Shaping a minibinder for a cyanobacterial DUF4325 domain-containing protein

This site on a DUF4325 domain-containing protein from Cyanophyceae mixes aliphatic and aromatic side chains with acidic and basic ones, across helices and loops. A binder has to cover the nonpolar surface while leaving the charged groups either water or a suitable partner.

Target sequence: MNFLTTLTTNNTDSITLSITEIIDDNLCITCEAGQQVFEAIAAAFREGKSVVLSFKDCEDFTRAFLSEGIAQLYEYFSEEQIRNSLSIVDIDPEDAEYIEDVIYWRRRYLEDPERFKEAAKESLCAEDDDE

Starting minibinder, 94 residues: GVIKVNRGQFLKLLKKLLFSDESKELVFEVDGHEITVTVDKENDTATVIVKSLDDPGYELMNKTFPASEDSENPPEELLDMIVVALMYLMFPFN

Predicted structure:
Amino acid sequence: MNFLTTLTTNNTDSITLSITEIIDDNLCITCEAGQQVFEAIAAAFREGKSVVLSFKDCEDFTRAFLSEGIAQLYEYFSEEQIRNSLSIVDIDPEDAEYIEDVIYWRRRYLEDPERFKEAAKESLCAEDDDE
Amino acid sequence: GVIKVNRGQFLKLLKKLLFSDESKELVFEVDGHEITVTVDKENDTATVIVKSLDDPGYELMNKTFPASEDSENPPEELLDMIVVALMYLMFPFN
Repeated sequence: MNFLTTLTTNNTDSITLSITEIIDDNLCITCEAGQQVFEAIAAAFREGKSVVLSFKDCEDFTRAFLSEGIAQLYEYFSEEQIRNSLSIVDIDPEDAEYIEDVIYWRRRYLEDPERFKEAAKESLCAEDDDE
Repeated sequence: GVIKVNRGQFLKLLKKLLFSDESKELVFEVDGHEITVTVDKENDTATVIVKSLDDPGYELMNKTFPASEDSENPPEELLDMIVVALMYLMFPFN
């Protein structure tokens, strides 16, 4: 069976969201700032829109920001919906890889919380603390 | 005062704090971060504030973790939630 049948092209409303405009800052550091971005993306998704998320003019961003802003989407939306509805622009390949790593680790928790907790505790106990 | 510790000592002291029978706040410095943990025994919650020493004007996280109302071991449940949250922020795997 051939899956190359012409798909019906839906007019998908697309909105560009500027991170620096959402958080009114060019330092993308906190979970609170991440939450603002998450809420903006989720609101657009609930309206049936696709999102182009622009990192233009971001001076810095952290795991805290990325985890709350982007990786949190996987708790509420399917991977297929996110892949079809979210594009990330104005980043370089190293930053794209960093974002993918943050998403990967949050998804590992969602898939198997007990295994993730065990690994996290083992990582914290790596240093000698007998002194 | 701020308690300067390594990761292993932090975990030991965090466990002692959570398993204590009193509501209390401790401030830690660990792995380039300042972590404030405030335990509320009346509500079985812990509030964790994380700041990077490189960006001291910003709270990377300010989150209150609730134990379940019917938890058989609230301190252990709080410990598990806090450890997972910190691994997202500060302590990447491998």

All structures and binding effects here are computational estimates, and none has been tested by experiment. Each step makes one or two substitutions in the working design, the best binder so far, and is compared with it. Only substitutions that come out ahead are carried forward.

1. M61->A/V84->G trims two binder side chains: M61, on a strand, grazes target C31, while V84, in the second helix, rests against target Y109, F116 and K117. Predicted binding is reduced. No reliable bound arrangement emerges, so explanations are tentative, but glycine both removes nonpolar contact and tends to loosen a helix.

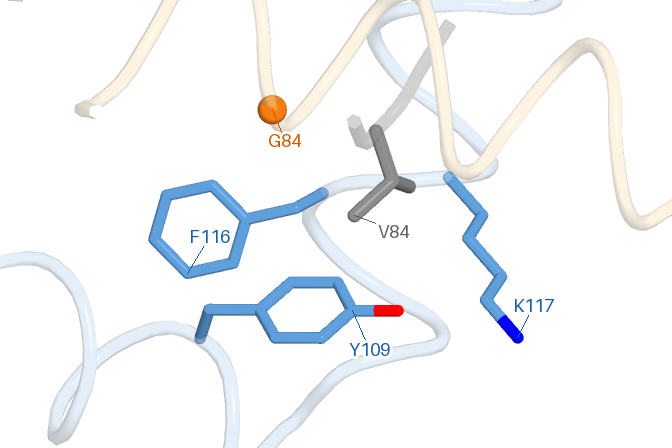
V84->G beside target Y109, F116 and K117, with the old side chain gray, the new one orange and target residues blue. In every panel, a dashed line is a polar contact in that particular model; a bond that most other predictions lack is treated as absent in the text.

2. G8->S/V84->A shortens the same valine and alters G8 in the first helix, whose backbone hydrogen-bonds to that of target L124. The pair comes out behind in the prediction, with its placement uncertain. Serine may crowd the backbone contact, or alanine may cover the target's aromatic rings too thinly.

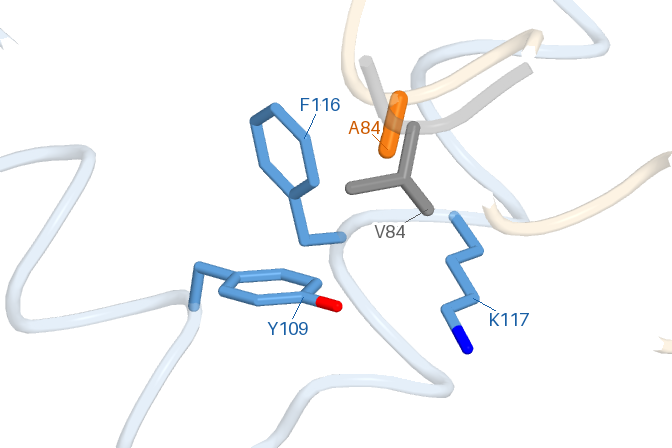
V84->A with target Y109, F116 and K117.

3. L60->K/P92->D introduces two charges. Strand residue L60 touches target I29 and shares a backbone hydrogen bond with target C31, while loop residue P92 brushes target R63. The combination is predicted to be damaging. Its contacts are unresolved, but a charge beside isoleucine or the loss of proline's rigidity could be responsible.

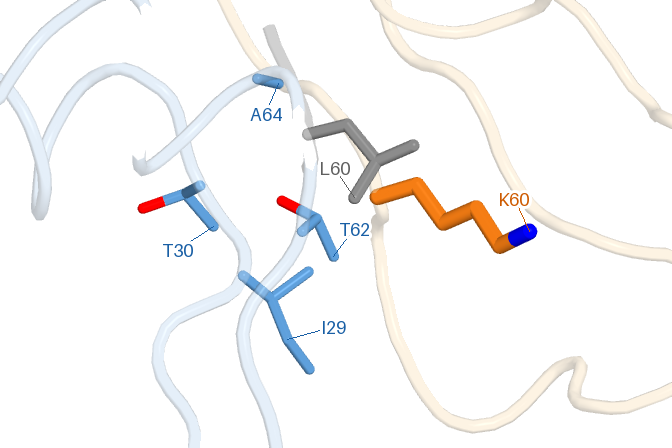
L60->K among target I29, T30, T62 and A64.

4. V84->Q/F93->M makes the helix position polar and replaces a loop phenylalanine that lies against target W105, F116, A119 and A120. Predicted binding is reduced, and the model finds no dependable complex. An amide may suit the aromatic patch poorly, though the two effects cannot be separated.

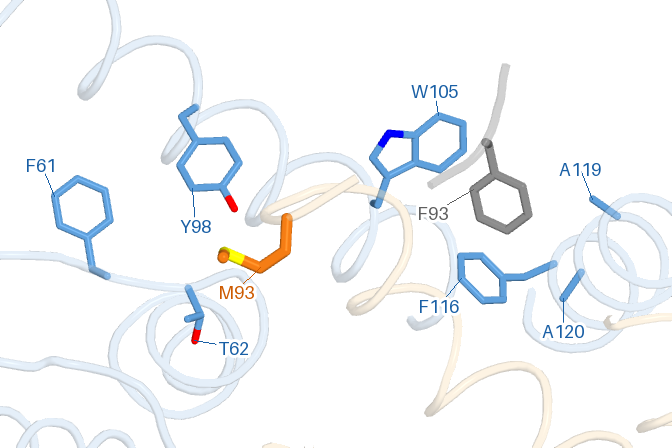
F93->M overlaid on the working design's pose, near target W105, F116, A119 and A120.

5. G8->V alone adds a branched side chain where the binder's backbone meets target L124. It comes out behind in the prediction. There is no trustworthy pose to inspect, but such a close approach plausibly leaves room only for glycine, which would also fit step 2.

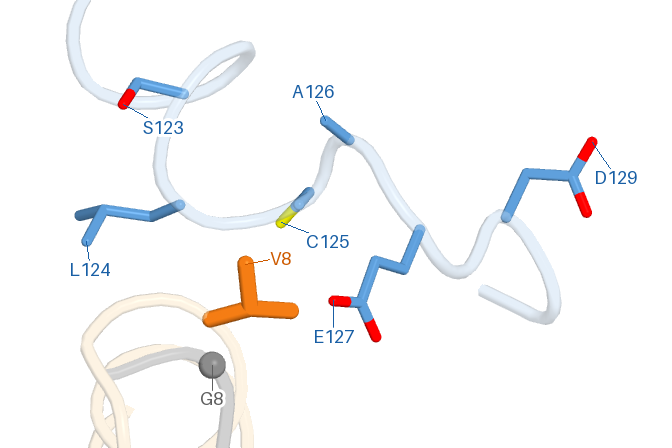
G8->V beside target S123, L124, C125 and E127.

6. V84->Y/F93->H puts a large ring at the position facing target Y109 and a more polar ring at the one facing target W105. The pair is predicted to be damaging and leaves the binding mode unclear. Every replacement of V84 so far is consistent with a need for compact nonpolar bulk, although each comes with a second substitution.

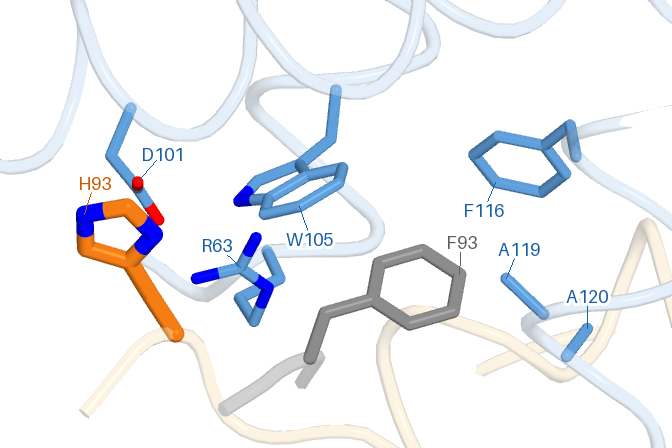
F93->H overlaid on the working design's pose, with target W105, F116, A119 and A120.

7. D80->E lengthens an acid in the second helix that contacts target K117 and forms a salt bridge with target K121. Predicted binding is reduced. The charge is the same, so reach or geometry may matter, but the modeled complex is too uncertain to show how.

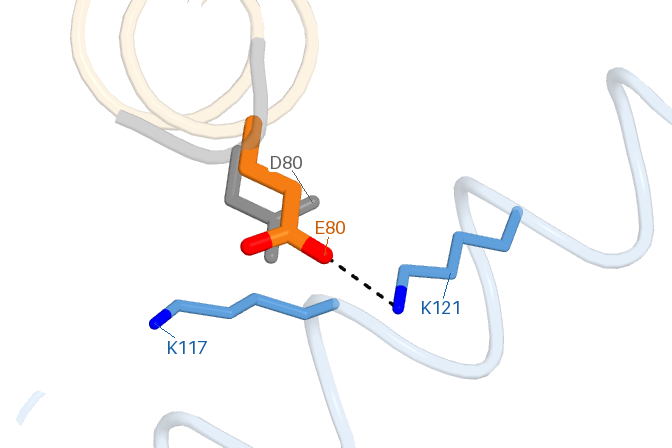
D80->E with target K117 and K121.

8. R7->V/Q9->T alters the first helix, where R7 leans on target L124 and E127 and Q9 has no consistent target partner. The variant falls behind in the prediction, without a well-defined pose. Both new residues branch at the beta carbon, which may weaken the helix.

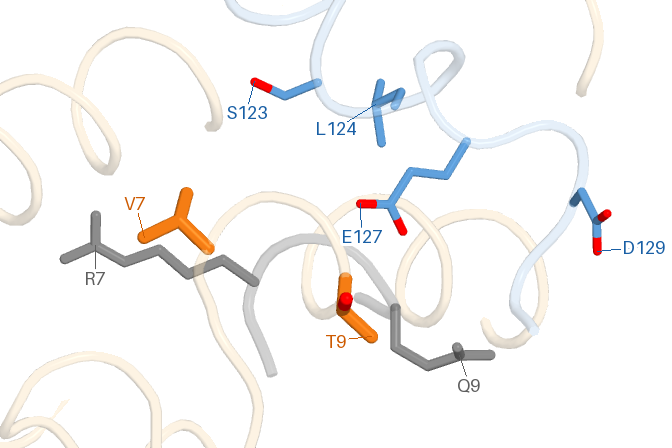
R7->V/Q9->T near target S123, L124, E127 and D129.

9. L60->Y/L89->F turns two leucines into aromatics, one beside target I29 and the other, in the second helix, against target C31 and A64. Predicted binding is essentially unchanged, so the leucines stay. Y60 keeps the old contacts and F89 also reaches target S67, suggesting that both sites have room for a ring but gain little from bulk alone.

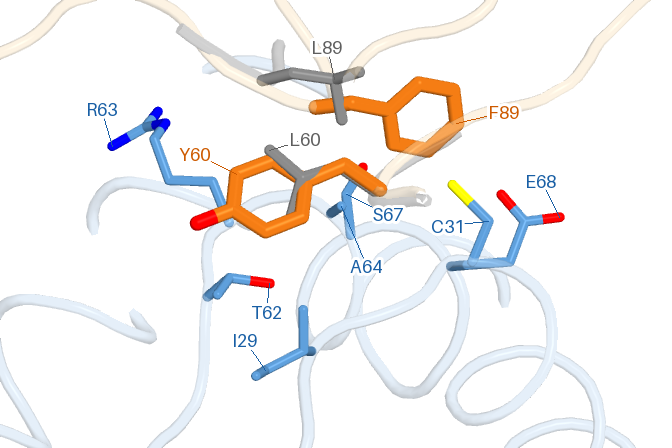
L60->Y/L89->F with target I29, C31, A64 and S67.

10. L11->P replaces a first-helix residue in light contact with target C125. The substitution is predicted to be damaging, and no convincing complex results. Proline lacks the amide hydrogen a helix relies on, so it probably distorts the segment that presents binder R7 and G8.

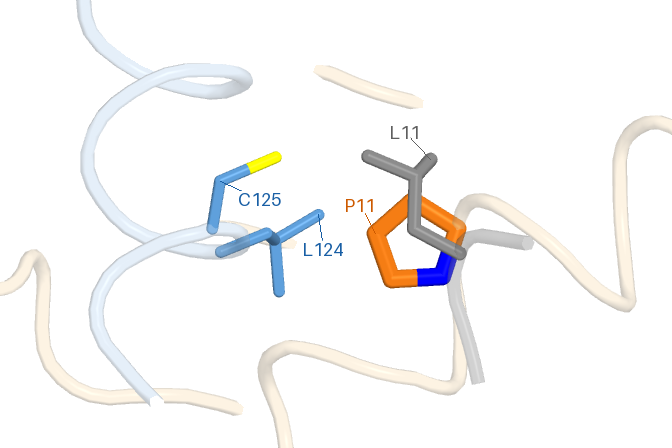
L11->P overlaid on the working design's pose, beside target L124 and C125.

11. L89->Y places a phenol where leucine touches target C31 and A64. Predicted binding is greatly improved, and Y89 enters the working design. It keeps those contacts, extends to target S67 and E68, and hydrogen-bonds to E68, while its backbone bonds to that of target A64. Binder V84 loses contact with target K117 in this model. Since phenylalanine brings no gain in step 9, the hydroxyl is the likely source of the benefit, although that comparison also includes L60->Y.

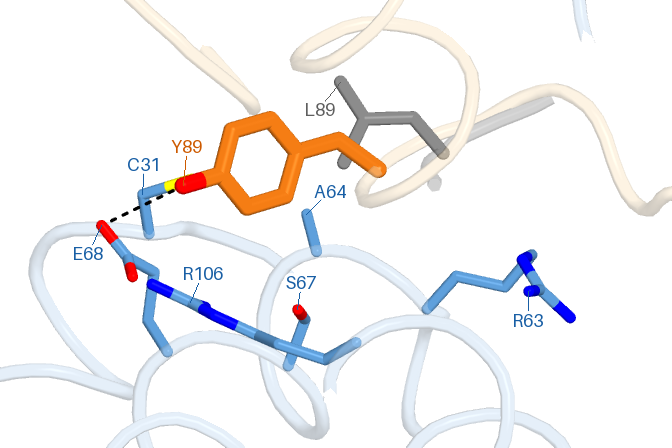
L89->Y among target C31, A64, S67, E68 and R106.

12. D55->Y replaces a loop aspartate that touches target I29 and sits near another acid, target D60. It comes out far ahead in the prediction and is carried forward. Y55 lies against target I29, D60 and T62 and hydrogen-bonds to D60. The gain probably combines relief of charge repulsion with a broader contact surface and a donor for the carboxylate.

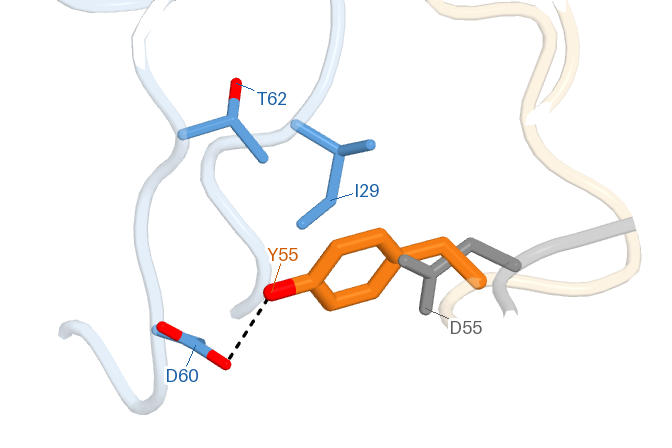
D55->Y with target I29, D60 and T62.

13. R7->H changes an arginine that contacts target L124 and, in the current model, forms a salt bridge with target E127. It is predicted to be tolerated, with no gain, and R7 remains. Histidine touches both residues without the salt bridge, which suggests that this charge pair contributes little.

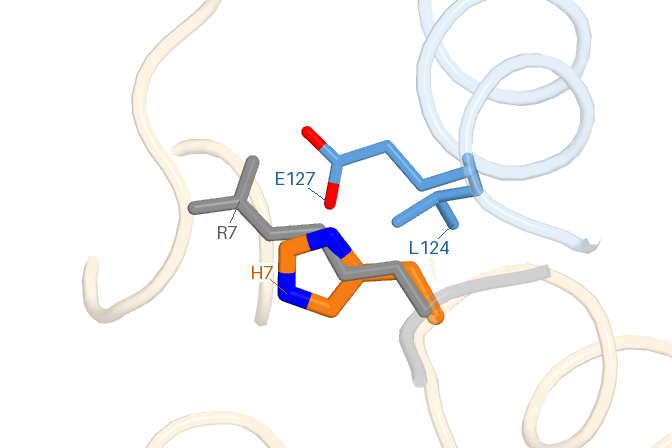
R7->H beside target L124 and E127.

14. Y88->I removes a second-helix ring that rests on target R106, Y109 and F116. Predicted binding is about the same, and the working design stands. Isoleucine keeps these partners, and the backbones of binder M87 and I88 gain hydrogen bonds to target R63. An aliphatic side chain seems sufficient here.

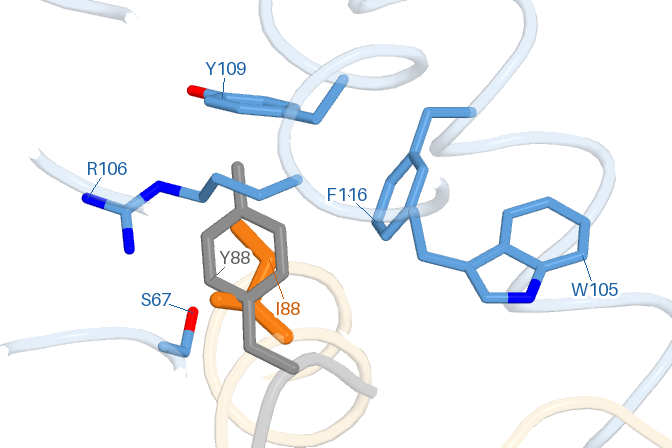
Y88->I against target R106, Y109 and F116.

15. Y88->L/M90->I exchanges the same tyrosine along with nearby M90, which makes no lasting target contact. The pair is predicted to be advantageous, and both substitutions are kept. L88 retains the tyrosine's partners and adds a backbone hydrogen bond to target S67, while I90 only skims target R63 and A64. Binder Y89 gains a hydrogen bond to target R106, though binder N6 and K12 lose contacts with the target's acidic tail. The end of the helix may seat better, but neither substitution can be credited alone.

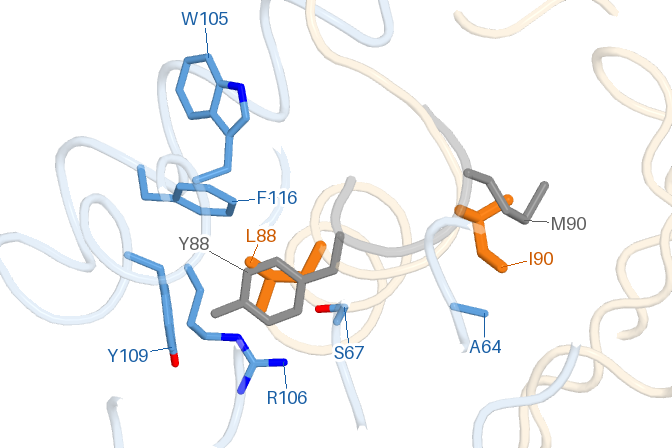
Y88->L/M90->I with target A64, S67, R106, Y109 and F116.

16. F93->Q puts an amide in place of the ring now touching target W105, F116, A119, A120 and S123. The variant comes out level in the prediction and is not adopted. Glutamine keeps only the contact with target W105, so the contacts do not explain why the change costs so little.

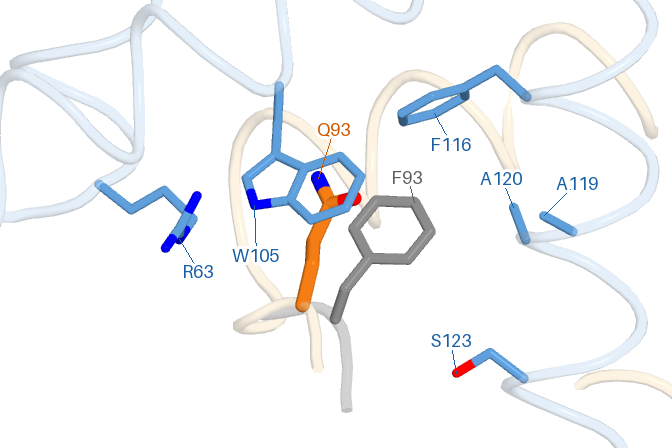
F93->Q near target W105, F116, A119, A120 and S123.

17. E59->D shortens a loop acid at the fringe of target T30. Predicted binding is effectively unchanged, and E59 stays. Aspartate makes the same glancing contact, as might be expected of a peripheral position.

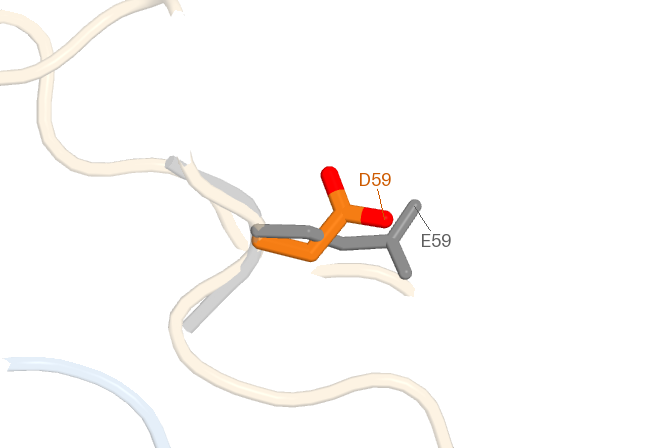
E59->D, with no target residue close enough to be drawn.

The best design of the series is the one from step 15, carrying D55->Y/Y88->L/L89->Y/M90->I. It comes out far ahead of the start in the prediction, and its interface is modeled with confidence.

Final sequence: GVIKVNRGQFLKLLKKLLFSDESKELVFEVDGHEITVTVDKENDTATVIVKSLDYPGYELMNKTFPASEDSENPPEELLDMIVVALMLYIFPFN

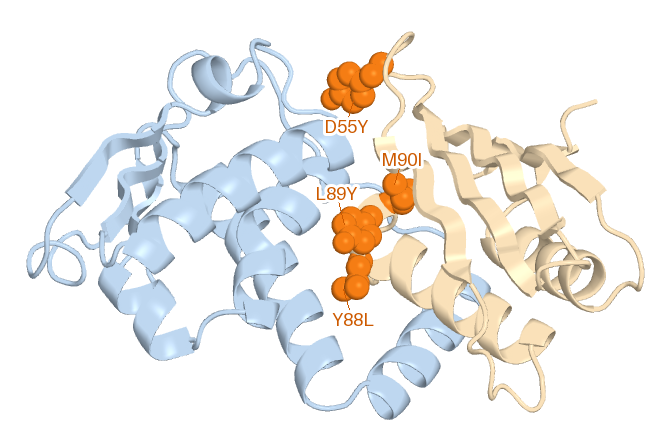
The final complex, with the target pale blue, the binder pale orange and the side chains that differ from the start as orange spheres.

For this target, the predictions most strongly favor tyrosines at binder positions 55 and 89, where a ring can cover surface while hydrogen-bonding to an acid, target D60 and E68 respectively. They also favor a nonpolar face on the second helix, with binder V83, V84, M87 and L88 covering target Y109, F116, A120 and L124, and with L88 accompanied by I90. The preferred design keeps backbone hydrogen bonds from binder G8 and L60 to target L124 and C31, binder Y58 across the target loop around I29, and the short acid D80 against target K121. Binder positions 7, 59 and 93 have some latitude, accepting histidine, aspartate and glutamine respectively. The predictions argue against an acid facing target D60, a bulky side chain at position 8, proline within the first helix and a longer acid at position 80, and, less certainly, against replacing V84.